# Mutating a nanobody against a DUF1893 domain-containing protein

The surface this nanobody covers on its target, a DUF1893 domain-containing protein, combines helices and loops. The helices present a patch of hydrophobic side chains bordered by arginines, while the loops carry a mix of positive and negative charges.

Target sequence: MNINDLKEILLNDNHTIVIYKNDASVFVSDDRGVVPLMKLLQEDKSQLLDSIVVDKVIGKAAALLMVFAGVKEVFTPTISSPAVEVFKNHDIKITFDSEVDRIINRKGDGLCPMETLCLDIDNPEEAFFRISRFQEIGNRGIDS

Starting nanobody: EVQLVESGGGLVQAGGSLRLSCVASGITLSDRLLAWYRQPPGNERDWVATILLDITAYADSVKGRFTVSRDNAKNTLYLQMNSLEPEDTATYYCWDYQEDIWGQGTLVTVSS

In silico complex, binder last:
């Protein structure tokens, strides 16, 4: 299975992300942002090594996580300029249709919160740490 | 009802300093992802700074000059702005990720 096969799955079935994993299984998700990447990395960091990823929208946070995970090849219809710089610096094969200055949150009124946490760093391990801290807040909810 | 209210804006000469405040009611600001944005006249709203627990992040244009902080006892988010330049002229907004609410903004004008 190659990147063109994954593009077909993404577009025809209207998923948000499709991953061909190193155990030859295919993962699909409709969740946006870094949620599916964090889920897989937290289960087993090694399961994404040498994987192929097709994702509808990639920002810097997701790019850093893909580098952290050891992803081999990536395609996205839409990528942010900070994410392009991440891939250039890390020798991951990346193809994309269009480049934008920033990734807007789901409501369209500001930057994705993951992007703001990662825009001023370049270290993939630090990105994983910061996103993990954000998820800790979300898992705890609003403390009473 | 949940509200964020910014204050502390005004006219300042280049090289000066201001501290903006964002007071919250209806929510407690501790343990939240909070941010400052600014909208220069005639332009889009731009990200300035984010705070999450002990993590802070800044736009390149303000790094080293601005400091975001939070006072949990006062339920207030701050933006300390030093070495202000005319390009910093904008309406500044605070934002809470969890409730997805904005304040009404406070205008900062930096004169040359």
């Amino acid at each position: 299975m190659n990147i063109n096969d994954l593009k077909e799955i993404l577009l025809n079935d209207n998923h948000t992300i499709v991953i061909y994993k190193n155990d030859a299984s295919v993962f699909v998700s409709d969740d946006r942002g870094v949620v599916p990447l964090m889920k897989l990395l937290q289960e087993d960091k090694s399961q994404l090594l040498d994987s192929i990823v097709v994702d509808k929208v990639i920002g810097k946070a997701a790019a850093l996580l893909m580098v952290f995970a050891g992803v081999k090849e990536v395609f996205t219809p839409t990528i942010s300029s900070p994410a392009v710089e991440v891939f250039k610096n890390h020798d991951i094969k990346i193809t994309f249709d269009s480049e934008v200055d920033r990734i807007i949150n789901r409501k369209g009124d500001g930057l994705c919160p993951m992007e703001t946490l990662c825009l001023d760093i370049d270290n993939p391990e630090e990105a994983f740490f910061r996103i993990s801290r954000f998820q800790e807040i979300g898992n705890r909810g609003i403390d009473s | 009802e949940v509200q964020l209210v910014e204050s502390g804006g005004g006219l300042v000469q280049a090289g000066g300093s201001l501290r903006l405040s964002c007071v919250a009611s209806g929510i407690t600001l501790s343990d939240r992802l909070l941010a400052w944005y600014r909208q220069p006249p005639g332009n889009e709203r731009d990200w300035v700074a984010t705070i999450l627990l002990d993590i802070t992040a800044y736009a390149d244009s303000v790094k080293g000059r601005f400091t975001v902080s939070r006072d949990n006892a006062k339920n207030t988010l701050y933006l300390q702005m030093n070495s202000l330049e005319p390009e910093d002229t904008a309406t500044y907004y605070c934002w809470d990720y969890q409730e997805d609410i904005w304040g009404q903004g406070t205008l900062v004008t930096v004169s040359s």

All effects on binding described here are estimated from computed structures, and none has been tested in the lab. Each candidate adds one mutation to the reference, meaning the best design so far. Residues are numbered sequentially along each chain, without an antibody numbering scheme.

1. Q98E, in the nanobody's CDR3 loop, is expected to hurt binding. Gln98 only grazes the target's Gly141 and Ile142, and with glutamate the nanobody has no reliably modeled position. Replacing a neutral amide with a charge may be the cost, but such light contacts explain little.

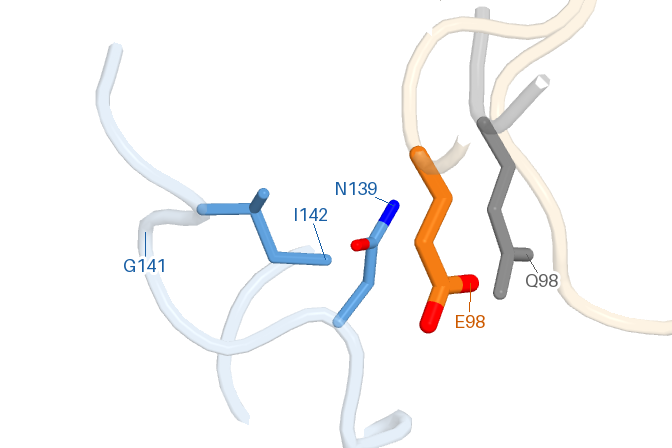
Q98E near target Asn139, Gly141 and Ile142, with the old side chain in gray, the new one in orange and target residues in blue. In every panel, a dashed line is a polar contact in that particular model; the description keeps to bonds found in a majority of the models.

2. With A57Y in CDR2, predicted binding is reduced. Ala57 sits just within reach of the target's Thr116, Asp120 and Arg130. The candidate cannot be placed with confidence, perhaps because this spot lacks room for an aromatic ring.

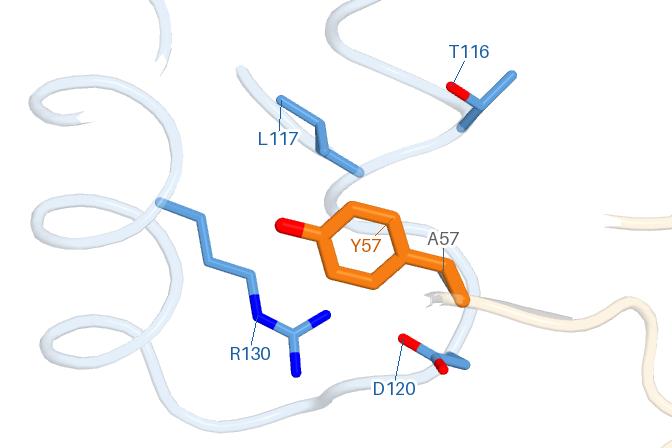
A57Y laid onto the reference pose, with target Thr116, Leu117, Asp120 and Arg130.

3. The CDR2 candidate L52K is predicted to bind more weakly. Leu52 rests against the target's Leu117 and Phe134, whereas the lysine version finds no dependable fit. A charged group probably gains too little from these hydrophobic partners to pay for leaving water.

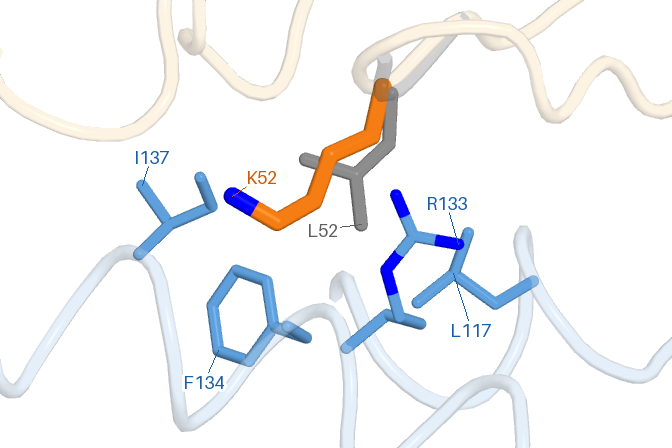
L52K laid onto the reference pose, with target Leu117, Arg133, Phe134 and Ile137.

4. R32Y, in CDR1, is expected to help, and this candidate becomes the reference. Neither arginine nor tyrosine holds a steady target contact here. Elsewhere, the nanobody's framework Lys63 gains a hydrogen bond to the backbone of target Asp120, so the benefit may be indirect, through how the nanobody sits.

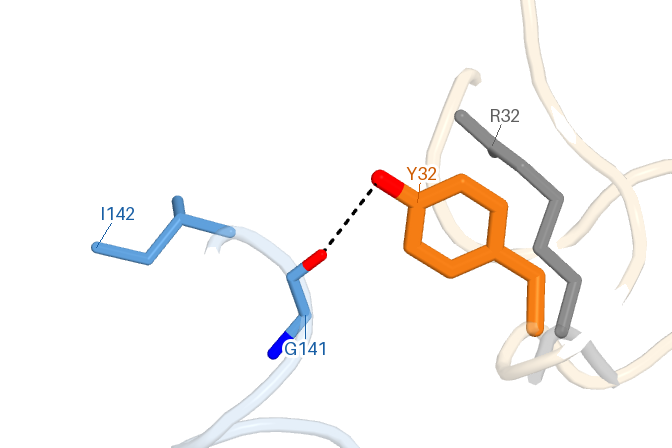
R32Y with target Gly141 and Ile142.

5. L52Y leaves predicted binding essentially unchanged, so the reference stays. Leu52 now contacts the target's Leu117, Arg133, Phe134 and Ile137. In a different pose, tyrosine keeps Leu117 and Phe134 but trades the others for Arg130. Its ring seems compatible with the hydrophobic patch without offering a net gain.

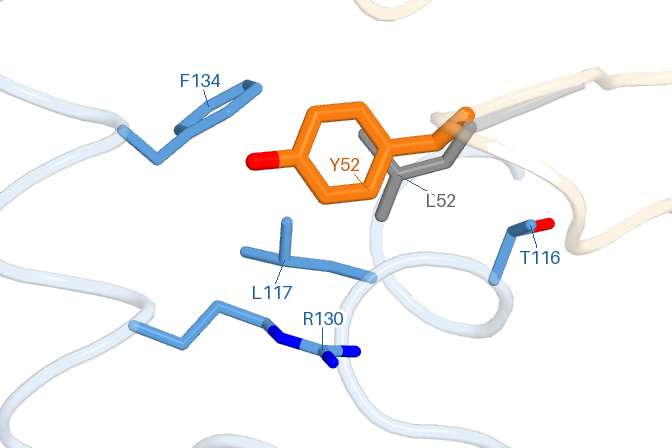
L52Y with the old binder laid onto the new pose, beside target Thr116, Leu117, Arg130 and Phe134.

6. Predicted binding is sharply reduced by L33N in CDR1. Leu33 nestles against the target's Pro113, Leu117 and Phe134, and with asparagine no convincing complex emerges. Asparagine is close to leucine in size, but its polar amide is probably a poor match for these nonpolar neighbors.

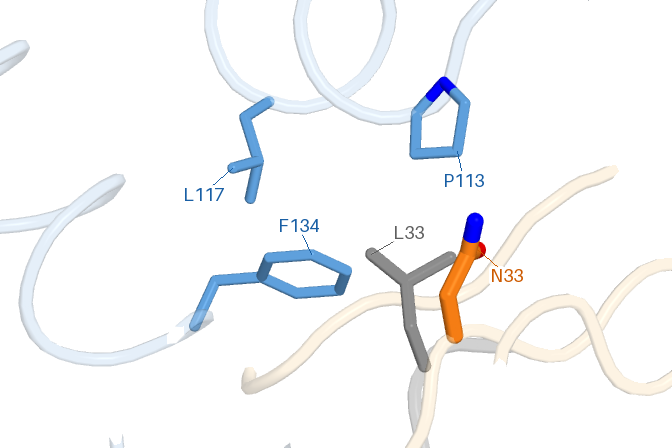
L33N with target Pro113, Leu117 and Phe134.

7. Q98E, this time on the reference carrying R32Y, is expected to hurt badly. Gln98 has no lasting target contact in this reference, yet glutamate again leaves the nanobody's placement uncertain. The contacts do not explain the loss.

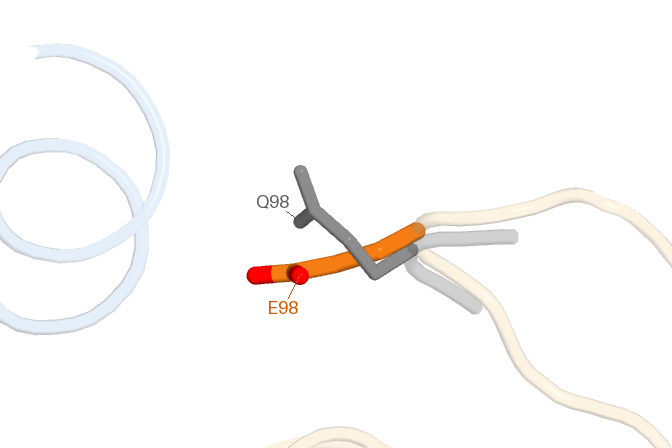
Q98E, with no target residue close enough to draw.

8. With T50E in CDR2, the nanobody is predicted to bind far more weakly. Thr50 hydrogen bonds to the target's Thr116, and the candidate has no trustworthy pose. Glutamate can accept hydrogen bonds too, but its length and charge likely disrupt a pairing suited to a small hydroxyl-bearing side chain.

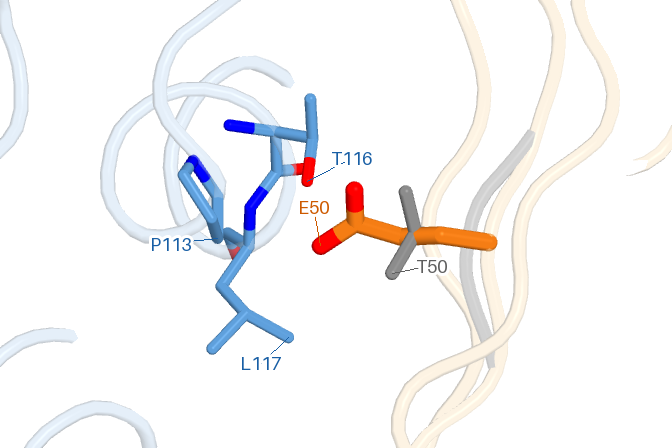
T50E laid onto the reference pose, with target Pro113, Thr116 and Leu117.

9. S30T, in CDR1, improves predicted binding and joins R32Y in the reference. Ser30 only brushes the target's Ser144, and threonine makes no consistent target contact. Its extra methyl group might influence the loop's shape, but the contacts reveal no cause.

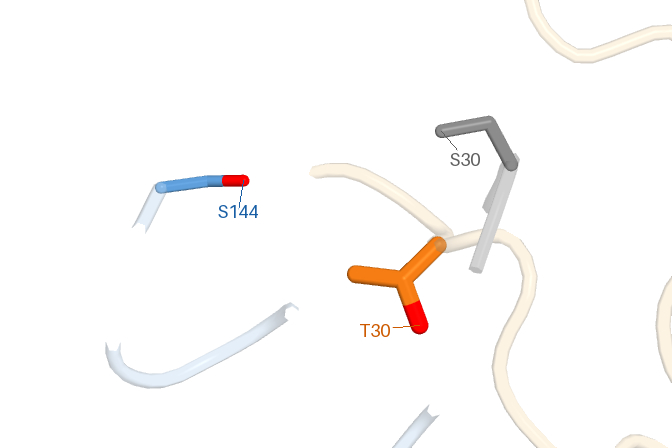
S30T with target Ser144.

10. L52Y, now in the presence of S30T, is expected to hurt. Tyrosine again keeps target Leu117 and Phe134, exchanging Ile137 for Arg130 as the pose shifts. Nanobody Asp31 gains a salt bridge to target Arg133, and nanobody Ile55 meets Thr116 and Asp120. However, the nanobody's Leu33 and Trp47 lose their respective packing against Leu117 and Thr116, and its Asp46 loses a salt bridge to Arg102. Accommodating the larger ring appears to cost more than it returns.

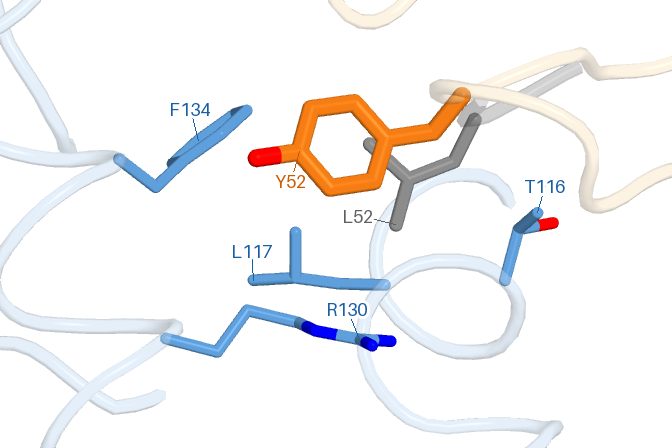
L52Y with the old binder laid onto the new pose, showing target Thr116, Leu117, Arg130 and Phe134.

11. For T56V in CDR2, predicted binding is greatly reduced. Thr56 makes only glancing contact with the target's Asp120 and Arg130, and the valine version cannot be positioned reliably. Valine preserves the shape but replaces a hydroxyl with a methyl, suggesting that polarity matters here, either to the loop or to its charged neighbors.

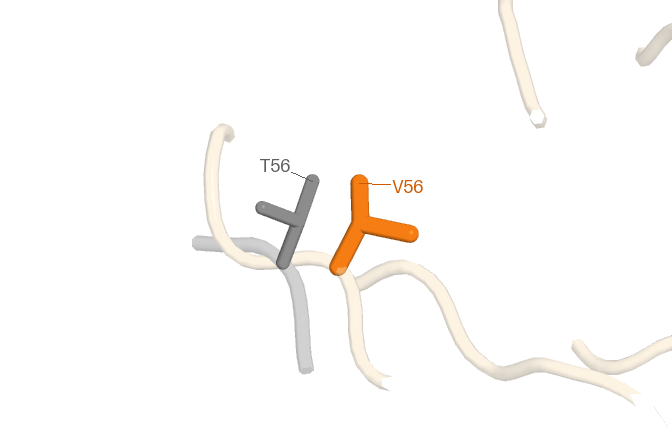
T56V, with no target residue near enough to show.

12. The L33M candidate is predicted to bind much more weakly. Leucine's fit against target Pro113, Leu117 and Phe134 gives way to an uncertain complex. Since both polar asparagine and hydrophobic methionine fare poorly, this site probably depends on leucine's branched shape as well as its nonpolar character.

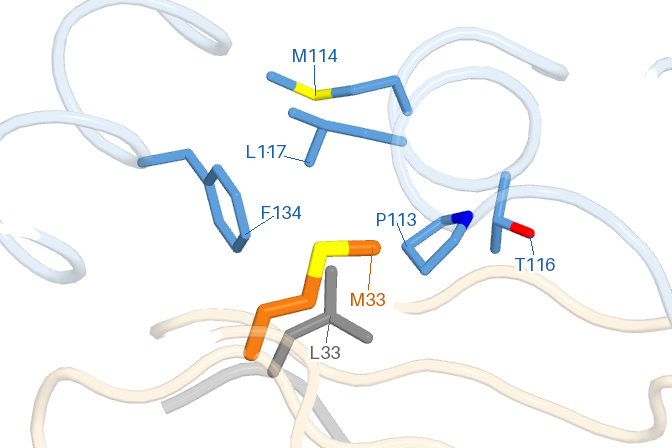
L33M with target Pro113, Met114, Thr116, Leu117 and Phe134.

13. I55E, in CDR2, is expected to hurt severely. Ile55 lies against the target's Phe129, Arg130 and Arg133. Those arginines might look like good partners for glutamate, but no credible binding arrangement results. Arginine also has a hydrocarbon stem, and nonpolar packing may be worth more here than an opposite charge.

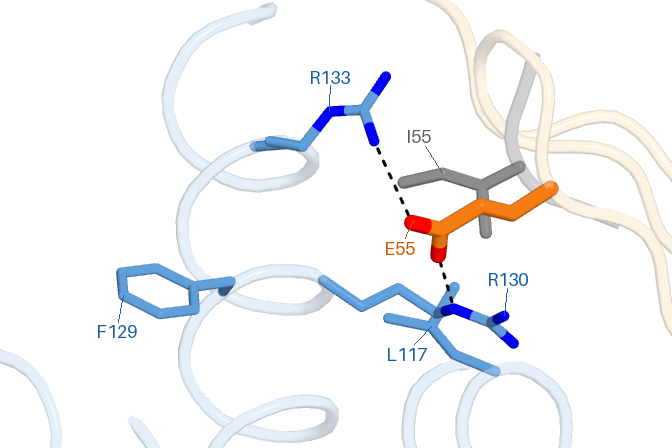
I55E with target Leu117, Phe129, Arg130 and Arg133.

14. Predicted binding drops steeply with L53Y, also in CDR2. Leu53 leans on the target's Ile137, a pairing of two aliphatic side chains. Tyrosine leaves the pose in doubt, possibly because its long, rigid ring cannot use the same space.

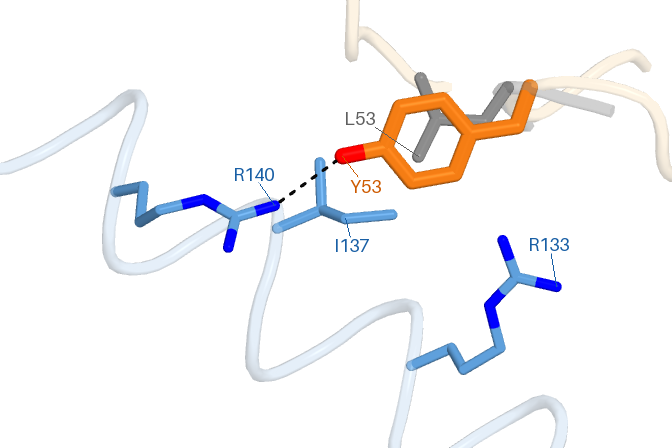
L53Y with target Arg133, Ile137 and Arg140.

15. Y58A, at the end of CDR2, greatly reduces predicted binding. Tyr58 hydrogen bonds through its backbone to the target's Asp120. Alanine could in principle do the same, yet the candidate has no well-defined placement. The ring may support the local structure that presents this backbone.

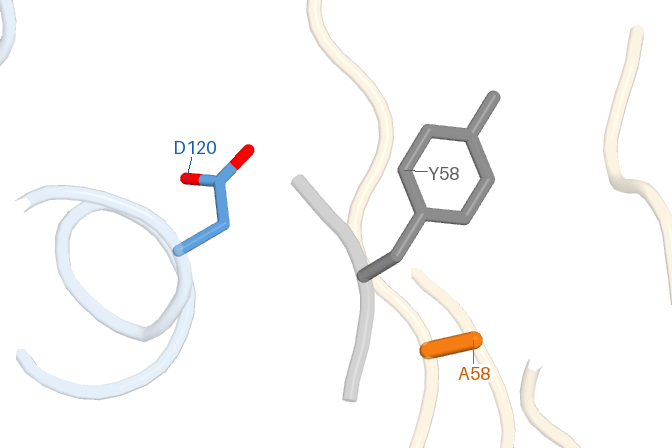
Y58A with target Asp120.

16. With D100Y in CDR3, the nanobody is predicted to bind far more tightly, and the mutation is carried forward. Asp100 contacts and forms a salt bridge with target Lys107, but it also sits near the negatively charged Asp109 of the target. Tyrosine instead lies along the loop residues Asn105, Arg106 and Lys107. Broader packing and relief from repulsion plausibly outweigh losing both that salt bridge and the one between nanobody Asp46 and target Arg102.

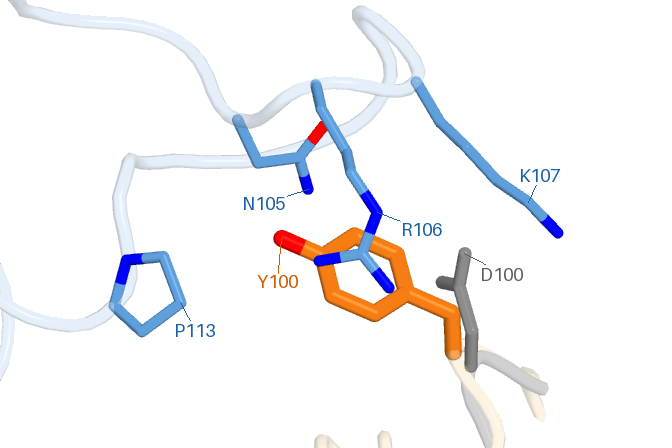
D100Y with target Asn105, Arg106, Lys107 and Pro113.

17. Y100E is expected to hurt substantially, so tyrosine stays. Glutamate forms a salt bridge with target Arg106 and meets Lys107 through packing and a backbone hydrogen bond, but it lacks tyrosine's packing against Asn105 and Arg106. With both acidic residues well behind tyrosine, this loop seems to reward a broad, neutral surface over charge pairing.

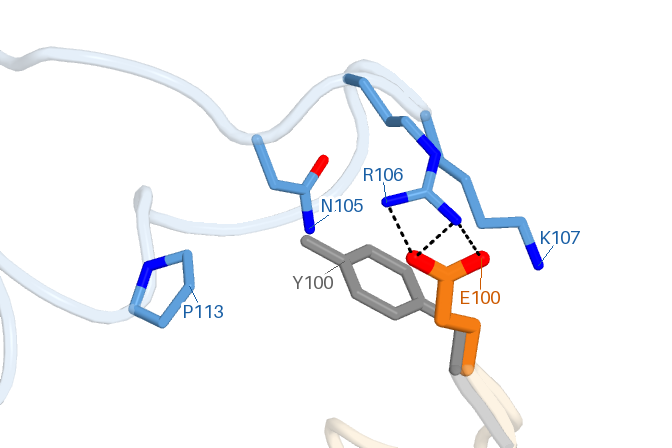
Y100E with target Asn105, Arg106, Lys107 and Pro113.

The best design overall is candidate 16, which carries S30T, R32Y and D100Y. It is predicted to bind far more tightly than the starting nanobody, and its interface is modeled with confidence.

Final nanobody: EVQLVESGGGLVQAGGSLRLSCVASGITLTDYLLAWYRQPPGNERDWVATILLDITAYADSVKGRFTVSRDNAKNTLYLQMNSLEPEDTATYYCWDYQEYIWGQGTLVTVSS

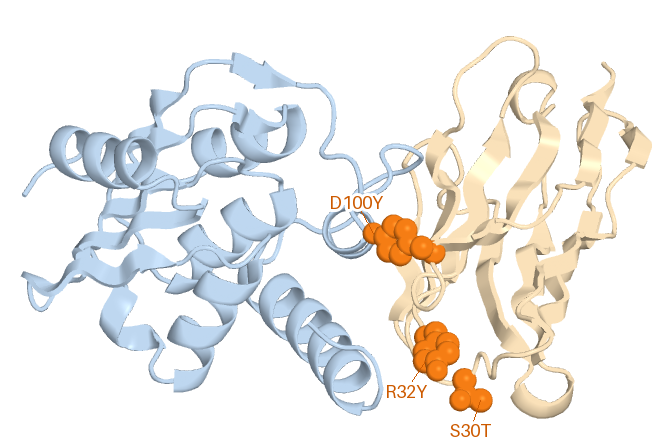
The final complex, with the target in pale blue, the nanobody in pale orange and side chains that differ from the start as orange spheres.

Against this target, the predictions favor closely fitted hydrophobic side chains over the helical patch of Pro113, Leu117, Phe134 and Ile137. The nanobody supplies Leu33, Leu52, Leu53, Trp95 and Tyr97, and in the final model its Tyr32 also reaches Ile137. Beside them, nanobody Ile55 rests against target Arg130 and Arg133, while its neighbor Asp54 forms a salt bridge to Arg133. Framework Trp47 covers the target's Leu111, Thr116 and Leu119.

Hydrogen bonds complete the modeled interface, running from nanobody Thr50 to target Thr116, from Tyr37 to the Leu111 backbone, from Trp102 to Asp109, and from Tyr58 and Lys63 to Asp120. Facing the target loop from Asn105 to Lys107, the preferred residue at nanobody position 100 is a neutral, aromatic tyrosine. Threonine is favored at position 30, for reasons the contacts leave open.

The predictions argue against acidic residues at nanobody positions 50, 55, 98 and 100, even where positive charges lie nearby, and against lysine at 52. They also favor keeping leucine at 33, threonine at 56 and tyrosine at 58, and avoiding the added bulk of tyrosine at 52, 53 and 57.